Mutations in a minibinder directed at a Streptomyces DUF6415 protein

The binder covers a largely helical surface of its target, a DUF6415 family natural product biosynthesis protein from unclassified Streptomyces. Valine, proline, cysteine and isoleucine form a nonpolar strip there, flanked by charged and polar side chains.

Target sequence: MTQATDHPTAAAEGDRLPPIDVPAMRASARRLLSGDAGDPAPDEVPVMISTLRGHLELITPVVERVAALKPDDDRGWTVPVNCAIIAAADTRRTMRVETPSGRESAVRHARRLARRLNAMCDHFQTLVSDHPETSDQPGEHPEV

Starting binder, 64 residues: MSKAEEEIIKLLEELSDSMSSAEARAAVRNLLKKFIKKHGKESSEKKLEQDAEYLKKFLKNYKD

Predicted starting complex, target first:
Amino acid sequence: MTQATDHPTAAAEGDRLPPIDVPAMRASARRLLSGDAGDPAPDEVPVMISTLRGHLELITPVVERVAALKPDDDRGWTVPVNCAIIAAADTRRTMRVETPSGRESAVRHARRLARRLNAMCDHFQTLVSDHPETSDQPGEHPEV
Amino acid sequence: MSKAEEEIIKLLEELSDSMSSAEARAAVRNLLKKFIKKHGKESSEKKLEQDAEYLKKFLKNYKD
Repeated sequence: MTQATDHPTAAAEGDRLPPIDVPAMRASARRLLSGDAGDPAPDEVPVMISTLRGHLELITPVVERVAALKPDDDRGWTVPVNCAIIAAADTRRTMRVETPSGRESAVRHARRLARRLNAMCDHFQTLVSDHPETSDQPGEHPEV
Repeated sequence: MSKAEEEIIKLLEELSDSMSSAEARAAVRNLLKKFIKKHGKESSEKKLEQDAEYLKKFLKNYKD
């Protein structure tokens, strides 16, 4: 049985799930959410929004999929799973909103996208951790 | 009811009030029902505190 040893999906298979580079995603969000960061330059805002949208498009279906895989009868997952599903749906609604044309409105929109992305990273990391009674995972934290 | 449970309920109510979409508000109300009706076999105090912290992060990202 030697045929298909070079199975066609091996070379063209990319991954069936997009890779999730949480550190890169959080760094993009942090540029807009850091307390000591000033407003971005006006010509940076469209690029930042495009980057945030790209990250959200990658992570949102992954979060939905991982949430769907959690046992429906495991009470420890009730809050994280339902919050992740609610957040994913709201992220999709937010991404349908066109970027406002005003400078201040565009920055506010960029910051909203950054907060959504930071939240999606939180949901993702919680959902891929061990148990519903998760250990305190270092390195994640809201930047207040 | 424990302090952590009361806080989770309060956070879910705030989350519902923060949602502009009827679908999102309904989803949050459904989560609140699931939480009140039965958090299944007893959740530990540590888990409830983790859930409350989780909800605080979530709420922060929805209050624009």

All structures and changes in binding described here are computed, and none has been checked by experiment. Each variant is built on and compared with the incumbent, the best design up to that point.

1. Assuming the binder acquires E42G, the complex is predicted to be about as stable as before. Binder loop residue Glu42 has no steady target contact, and glycine only grazes target Arg75, so little changes at the interface. The starting design remains the incumbent.

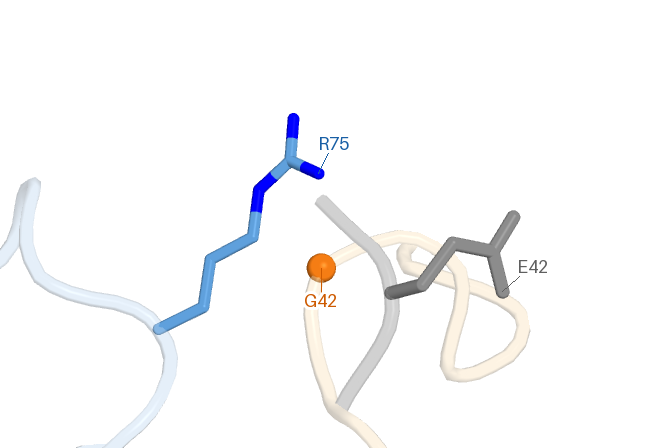
E42G beside target Arg75, with the old side chain in gray, the new in orange and target residues in blue. Here and below, any dashes link polar atoms that lie close in one sampled model; only those that persist from model to model count as bonds in the text.

2. The modelled grip of the K47Q variant on the target tightens. Lys47, in binder helix 3, hydrogen-bonds to the backbone of target Gly76 and lies against Gly76, Pro132 and Glu133; glutamine instead rests on target Arg75. Removing a positive charge near arginine may help, but the pose also shifts. Binder Met19 now meets target Ile86 and Asp90, and binder Ala24 meets Asp90, while binder Tyr62 loses its hydrogen bond to that aspartate. K47Q is carried forward.

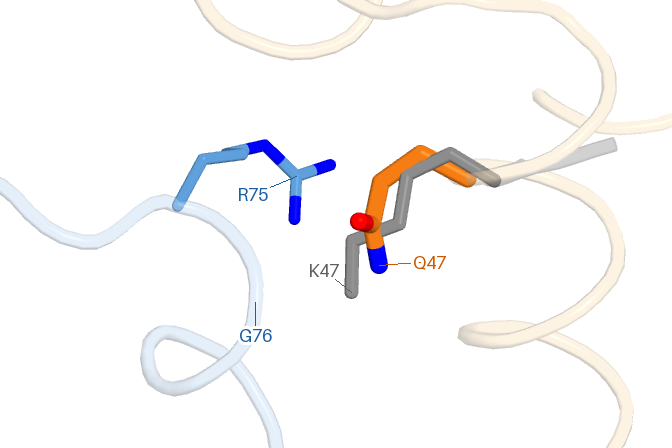
K47Q with target Arg75 and Gly76, the old binder superimposed on the new pose.

3. Following E42G on this new background, the complex shows impaired predicted binding. Neither residue at binder position 42 steadily touches the target, so local contacts offer no explanation, although binder Met19 leaves target Ile86. The mutation is not kept.

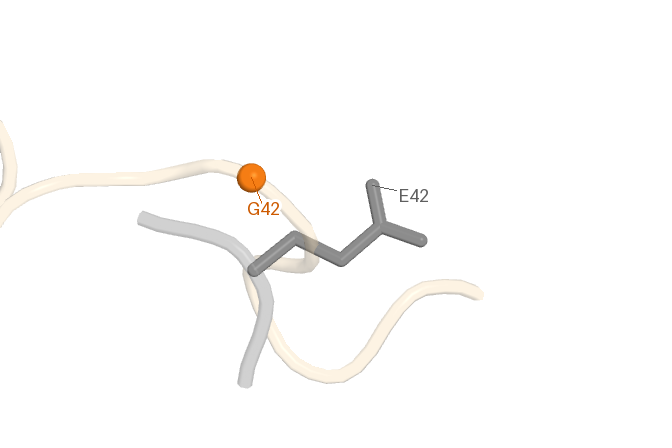
E42G, with no target residue near enough to draw.

4. With S20W/F35W/H39E, the complex is expected to be less stable. Binder loop residue Ser20 only brushes target Asp90 and Arg93, whereas tryptophan makes a backbone hydrogen bond to Asp90 and covers target Arg93, Thr94, Val97 and Arg112. However, binder positions 35 and 39 both lose most of their contact with target Arg75, and position 35 also withdraws from target Val79. These losses may outweigh the gain, though no mutation is isolated. The incumbent stands.

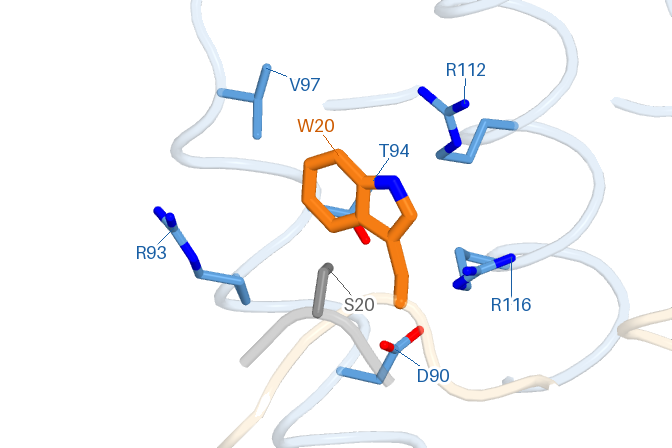
S20W among target Asp90, Arg93, Thr94, Val97, Arg112 and Arg116.

5. The computed grip of the H39Q variant loosens. Binder loop residue His39 lies against target Arg75, which glutamine scarcely reaches. The pose shifts, adding a hydrogen bond from binder Lys34 to target Asn82 but separating binder Met19 and Ala24 from target Asp90. The histidine ring may help seat the binder, and it is retained.

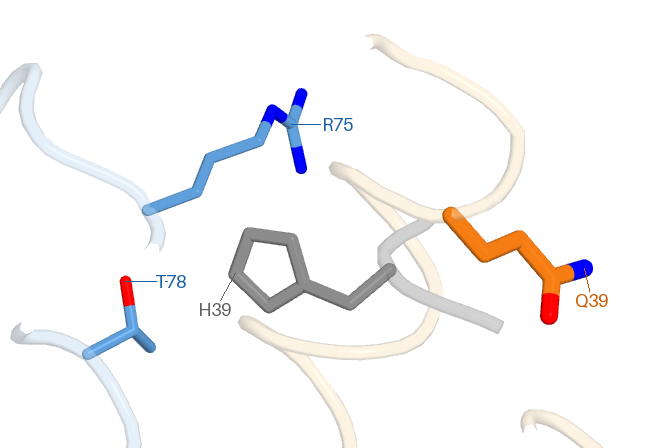
H39Q near target Arg75 and Thr78.

6. Following S20P/E42G/N61E, predicted binding is essentially unchanged. In binder helix 3, Asn61 touches target Ala119; glutamate keeps this contact and adds a salt bridge to target Arg116 and a hydrogen bond to target His123. Binder Pro20 settles against target Asp90 and Arg93, while binder Gly42 stays clear. Losses may offset these gains, as binder Met19 and Ala24 leave Asp90 and binder Tyr62 leaves Arg116. The incumbent stands.

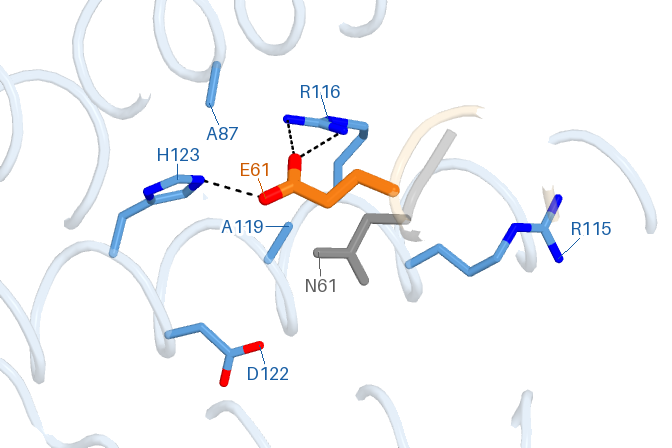
N61E with nearby target residues, including Arg116, Ala119 and His123.

7. Assuming the binder acquires V28W, the modelled complex will be less stable. Val28, in binder helix 2, sits on target Ile86, and tryptophan also reaches target Cys83. Binder Glu23 gains a salt bridge to target Arg93, but binder Met19 and Ala24 lose their hold on target Asp90. The large ring plausibly disturbs the surrounding fit and is not kept.

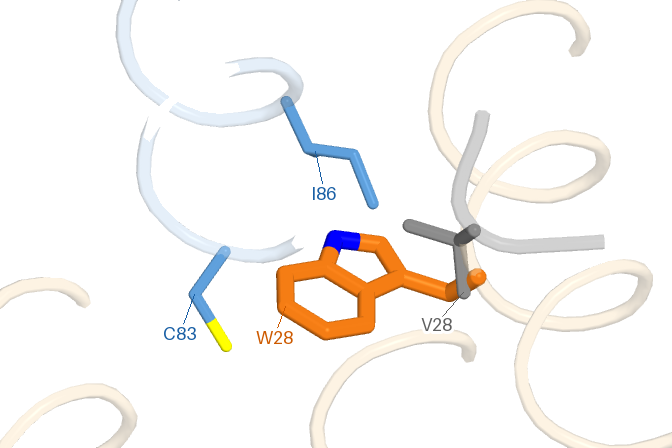
V28W against target Cys83 and Ile86.

8. The grip of the S21G/E42G variant is predicted to tighten. Binder loop residue Ser21 rests on target Arg93, which glycine only skims, and binder position 42 still has no steady contact. Because E42G alone is unfavorable on this background, the comparison points to S21G, perhaps through greater backbone freedom in the loop. Binder Met19 again leaves target Ile86, so that contact appears dispensable. Both mutations join K47Q in the incumbent.

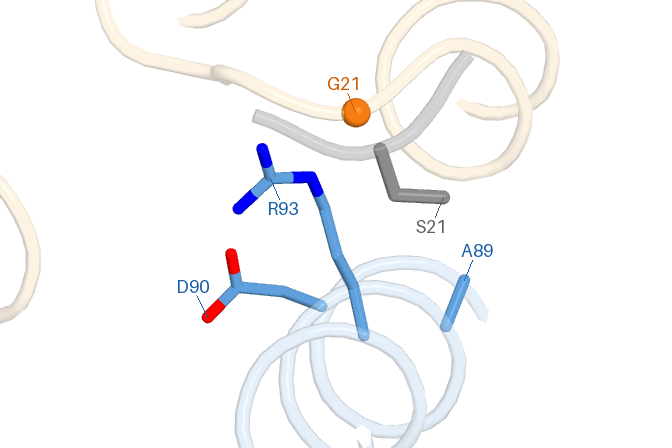
S21G near target Ala89, Asp90 and Arg93.

9. Following V28A/N61E/Y62M, the complex shows improved computed binding. Binder Ala28 preserves the contact with target Ile86 using less bulk. Binder Asn61 now hardly reaches target Ala119, whereas glutamate lies against it, pairs with target Arg116 and hydrogen-bonds to target His123. Binder Met62 keeps tyrosine's contact with target Asp90 but not Arg116, possibly leaving the arginine more available to the glutamate. N61E also occurs in the neutral variant 6, and no single mutation can be credited. All three are carried forward.

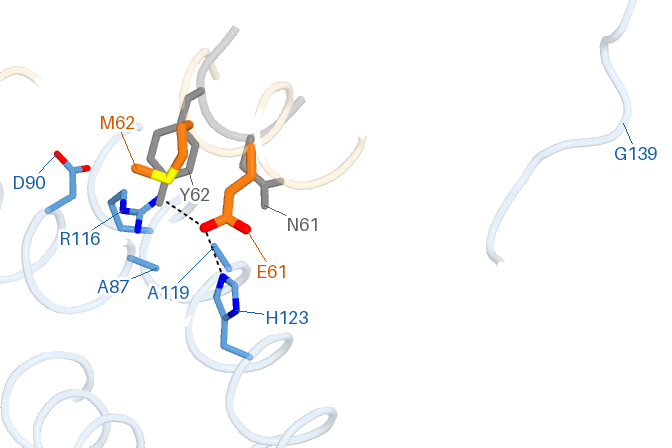
N61E/Y62M with target residues including Asp90, Arg116, Ala119 and His123.

10. With R25K, the complex is expected to be about as stable as before. This exchange in binder helix 2 conserves charge at a position lacking steady target contact. Binder Asp64 gains some packing against target Arg115, but the incumbent stands.

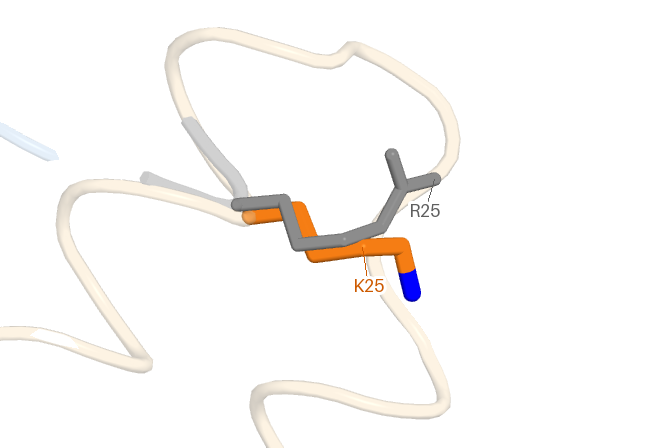
R25K, with no target residue within drawing range.

11. The modelled grip of the E53D/D64N variant neither tightens nor loosens appreciably. Binder position 53 stays off the interface. At the binder's C-terminus, asparagine replaces the Asp64 salt bridge to target Arg115 with a hydrogen bond, suggesting that a neutral polar partner suffices. Neither mutation is kept.

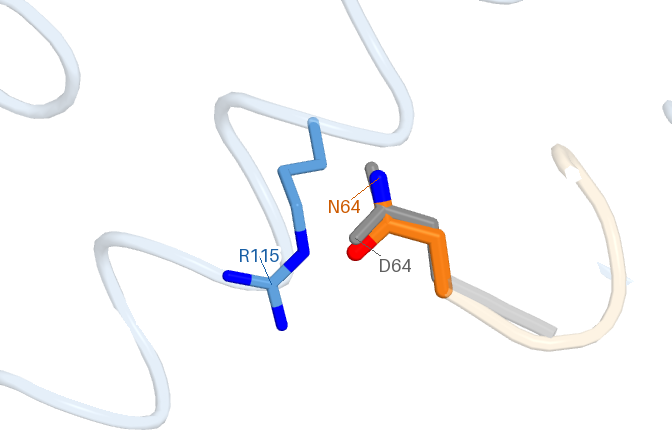
D64N beside target Arg115.

12. Following S20P/Q50K, the complex shows roughly unchanged predicted binding. Proline at binder position 20 touches target Arg93 just as serine does. In binder helix 3, Lys50 reaches target Glu133 where glutamine has no steady partner, but this contact with a target loop seems to add little. The incumbent stands.

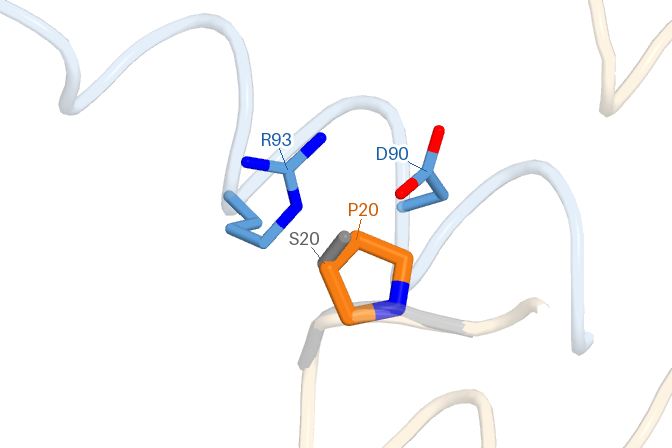
S20P near target Asp90 and Arg93.

13. Assuming the binder acquires S16I/S20P/Y54V, computed stability will stay about the same. Binder position 16 remains off the interface and position 20 still meets target Arg93. Tyr54, in binder helix 3, spans target Val79, Pro80 and Cys83, while valine retains only Val79; binder Phe35 also disengages. New contacts, including binder Ala24 with target Ala89, may compensate. None of these mutations is kept.

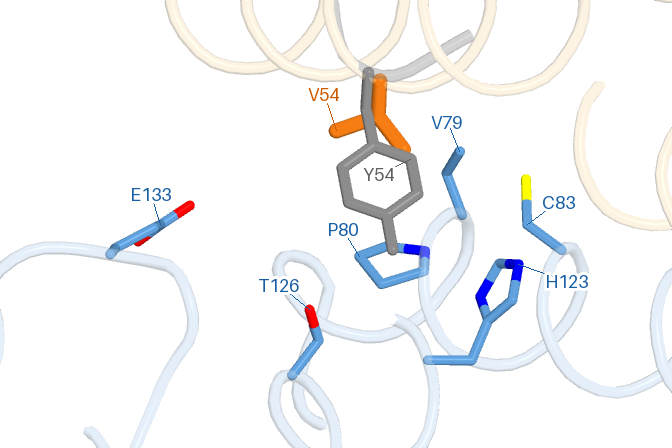
Y54V with target residues including Val79, Pro80 and Cys83.

14. The predicted grip of the D51M/Y54I variant loosens sharply. In binder helix 3, Met51 keeps aspartate's contact with target Val79 but forfeits its salt bridge to target Arg75, and Ile54 merely grazes target Pro80. The pose shifts, and binder Phe35 and Gln47 both leave Arg75. Since variant 13 tolerates a smaller residue at position 54, the lost charge is the likelier cause, though it is not tested alone. The incumbent stands.

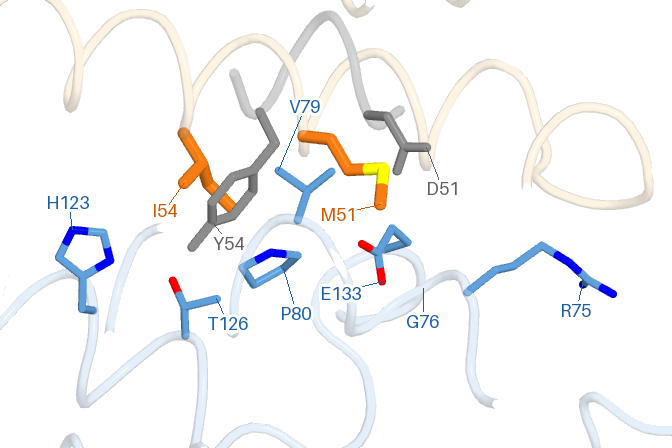
D51M/Y54I with target residues including Arg75, Val79 and Pro80.

15. Following G21Y/F35D/D64Q, the modelled complex shows greatly impaired binding. Phe35, in binder helix 2, covers target Arg75 and Val79; aspartate forms a salt bridge with the former but abandons the latter. Binder Tyr21 adds bulk against target Asp90 and Arg93 as binder Ser20 leaves Arg93, and binder Gln64 gives up the salt bridge to target Arg115. Placing charge beside the nonpolar strip and restricting the loop may both contribute. The variant is discarded.

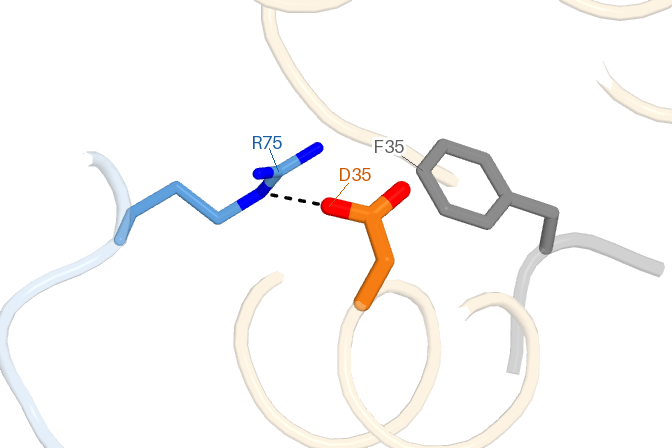
F35D beside target Arg75, the old binder superimposed on the new pose.

16. With E53I, the complex is predicted to be about as stable as before. Neither side chain at this position in binder helix 3 steadily contacts the target, so the added nonpolar surface apparently finds no partner. The incumbent stands.

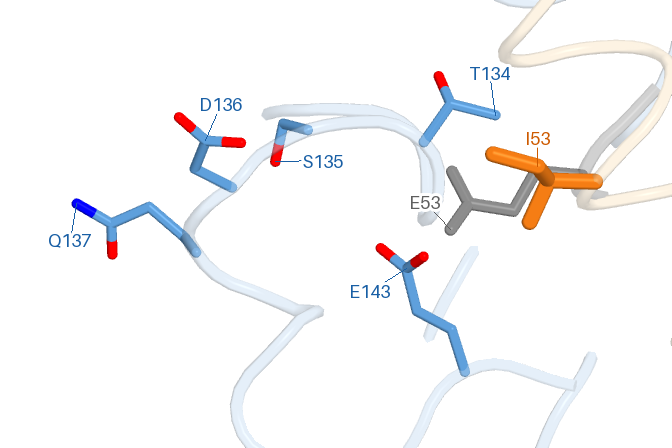
E53I with target Thr134, Ser135, Asp136, Gln137 and Glu143.

The best design overall is variant 9, which carries S21G/V28A/E42G/K47Q/N61E/Y62M. It is predicted to bind far better than the starting design, with a confidently modelled interface.

Final sequence: MSKAEEEIIKLLEELSDSMSGAEARAAARNLLKKFIKKHGKGSSEKQLEQDAEYLKKFLKEMKD

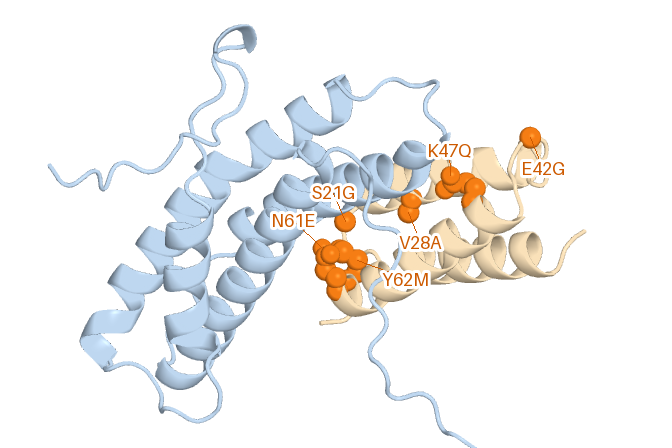
The final complex, with the target pale blue, the binder pale orange and side chains that differ from the start as orange spheres.

The predictions favor a binder that covers the target's Val79, Pro80, Cys83 and Ile86 with nonpolar or aromatic side chains. Binder Phe35, Tyr54, Leu55 and Phe58 supply the bulk, while the small Ala27 and Ala28 sit against Ile86. At one end, target Arg75 is met by an acid at binder position 51 and a neutral glutamine at 47, with histidine preferred at 39. At the other, binder Glu61 engages target Arg116 and His123, and binder Met62 lies on target Asp90, a pairing favored together with Ala28. Glycine suits binder position 21, aspartate or asparagine serves at 64, and positions 25 and 53 tolerate the substitutions tried. The predictions disfavor a bulky ring at binder position 28 and, most strongly, combinations that remove the acid at 51 or put charge in place of the ring at 35, even where a new salt bridge forms.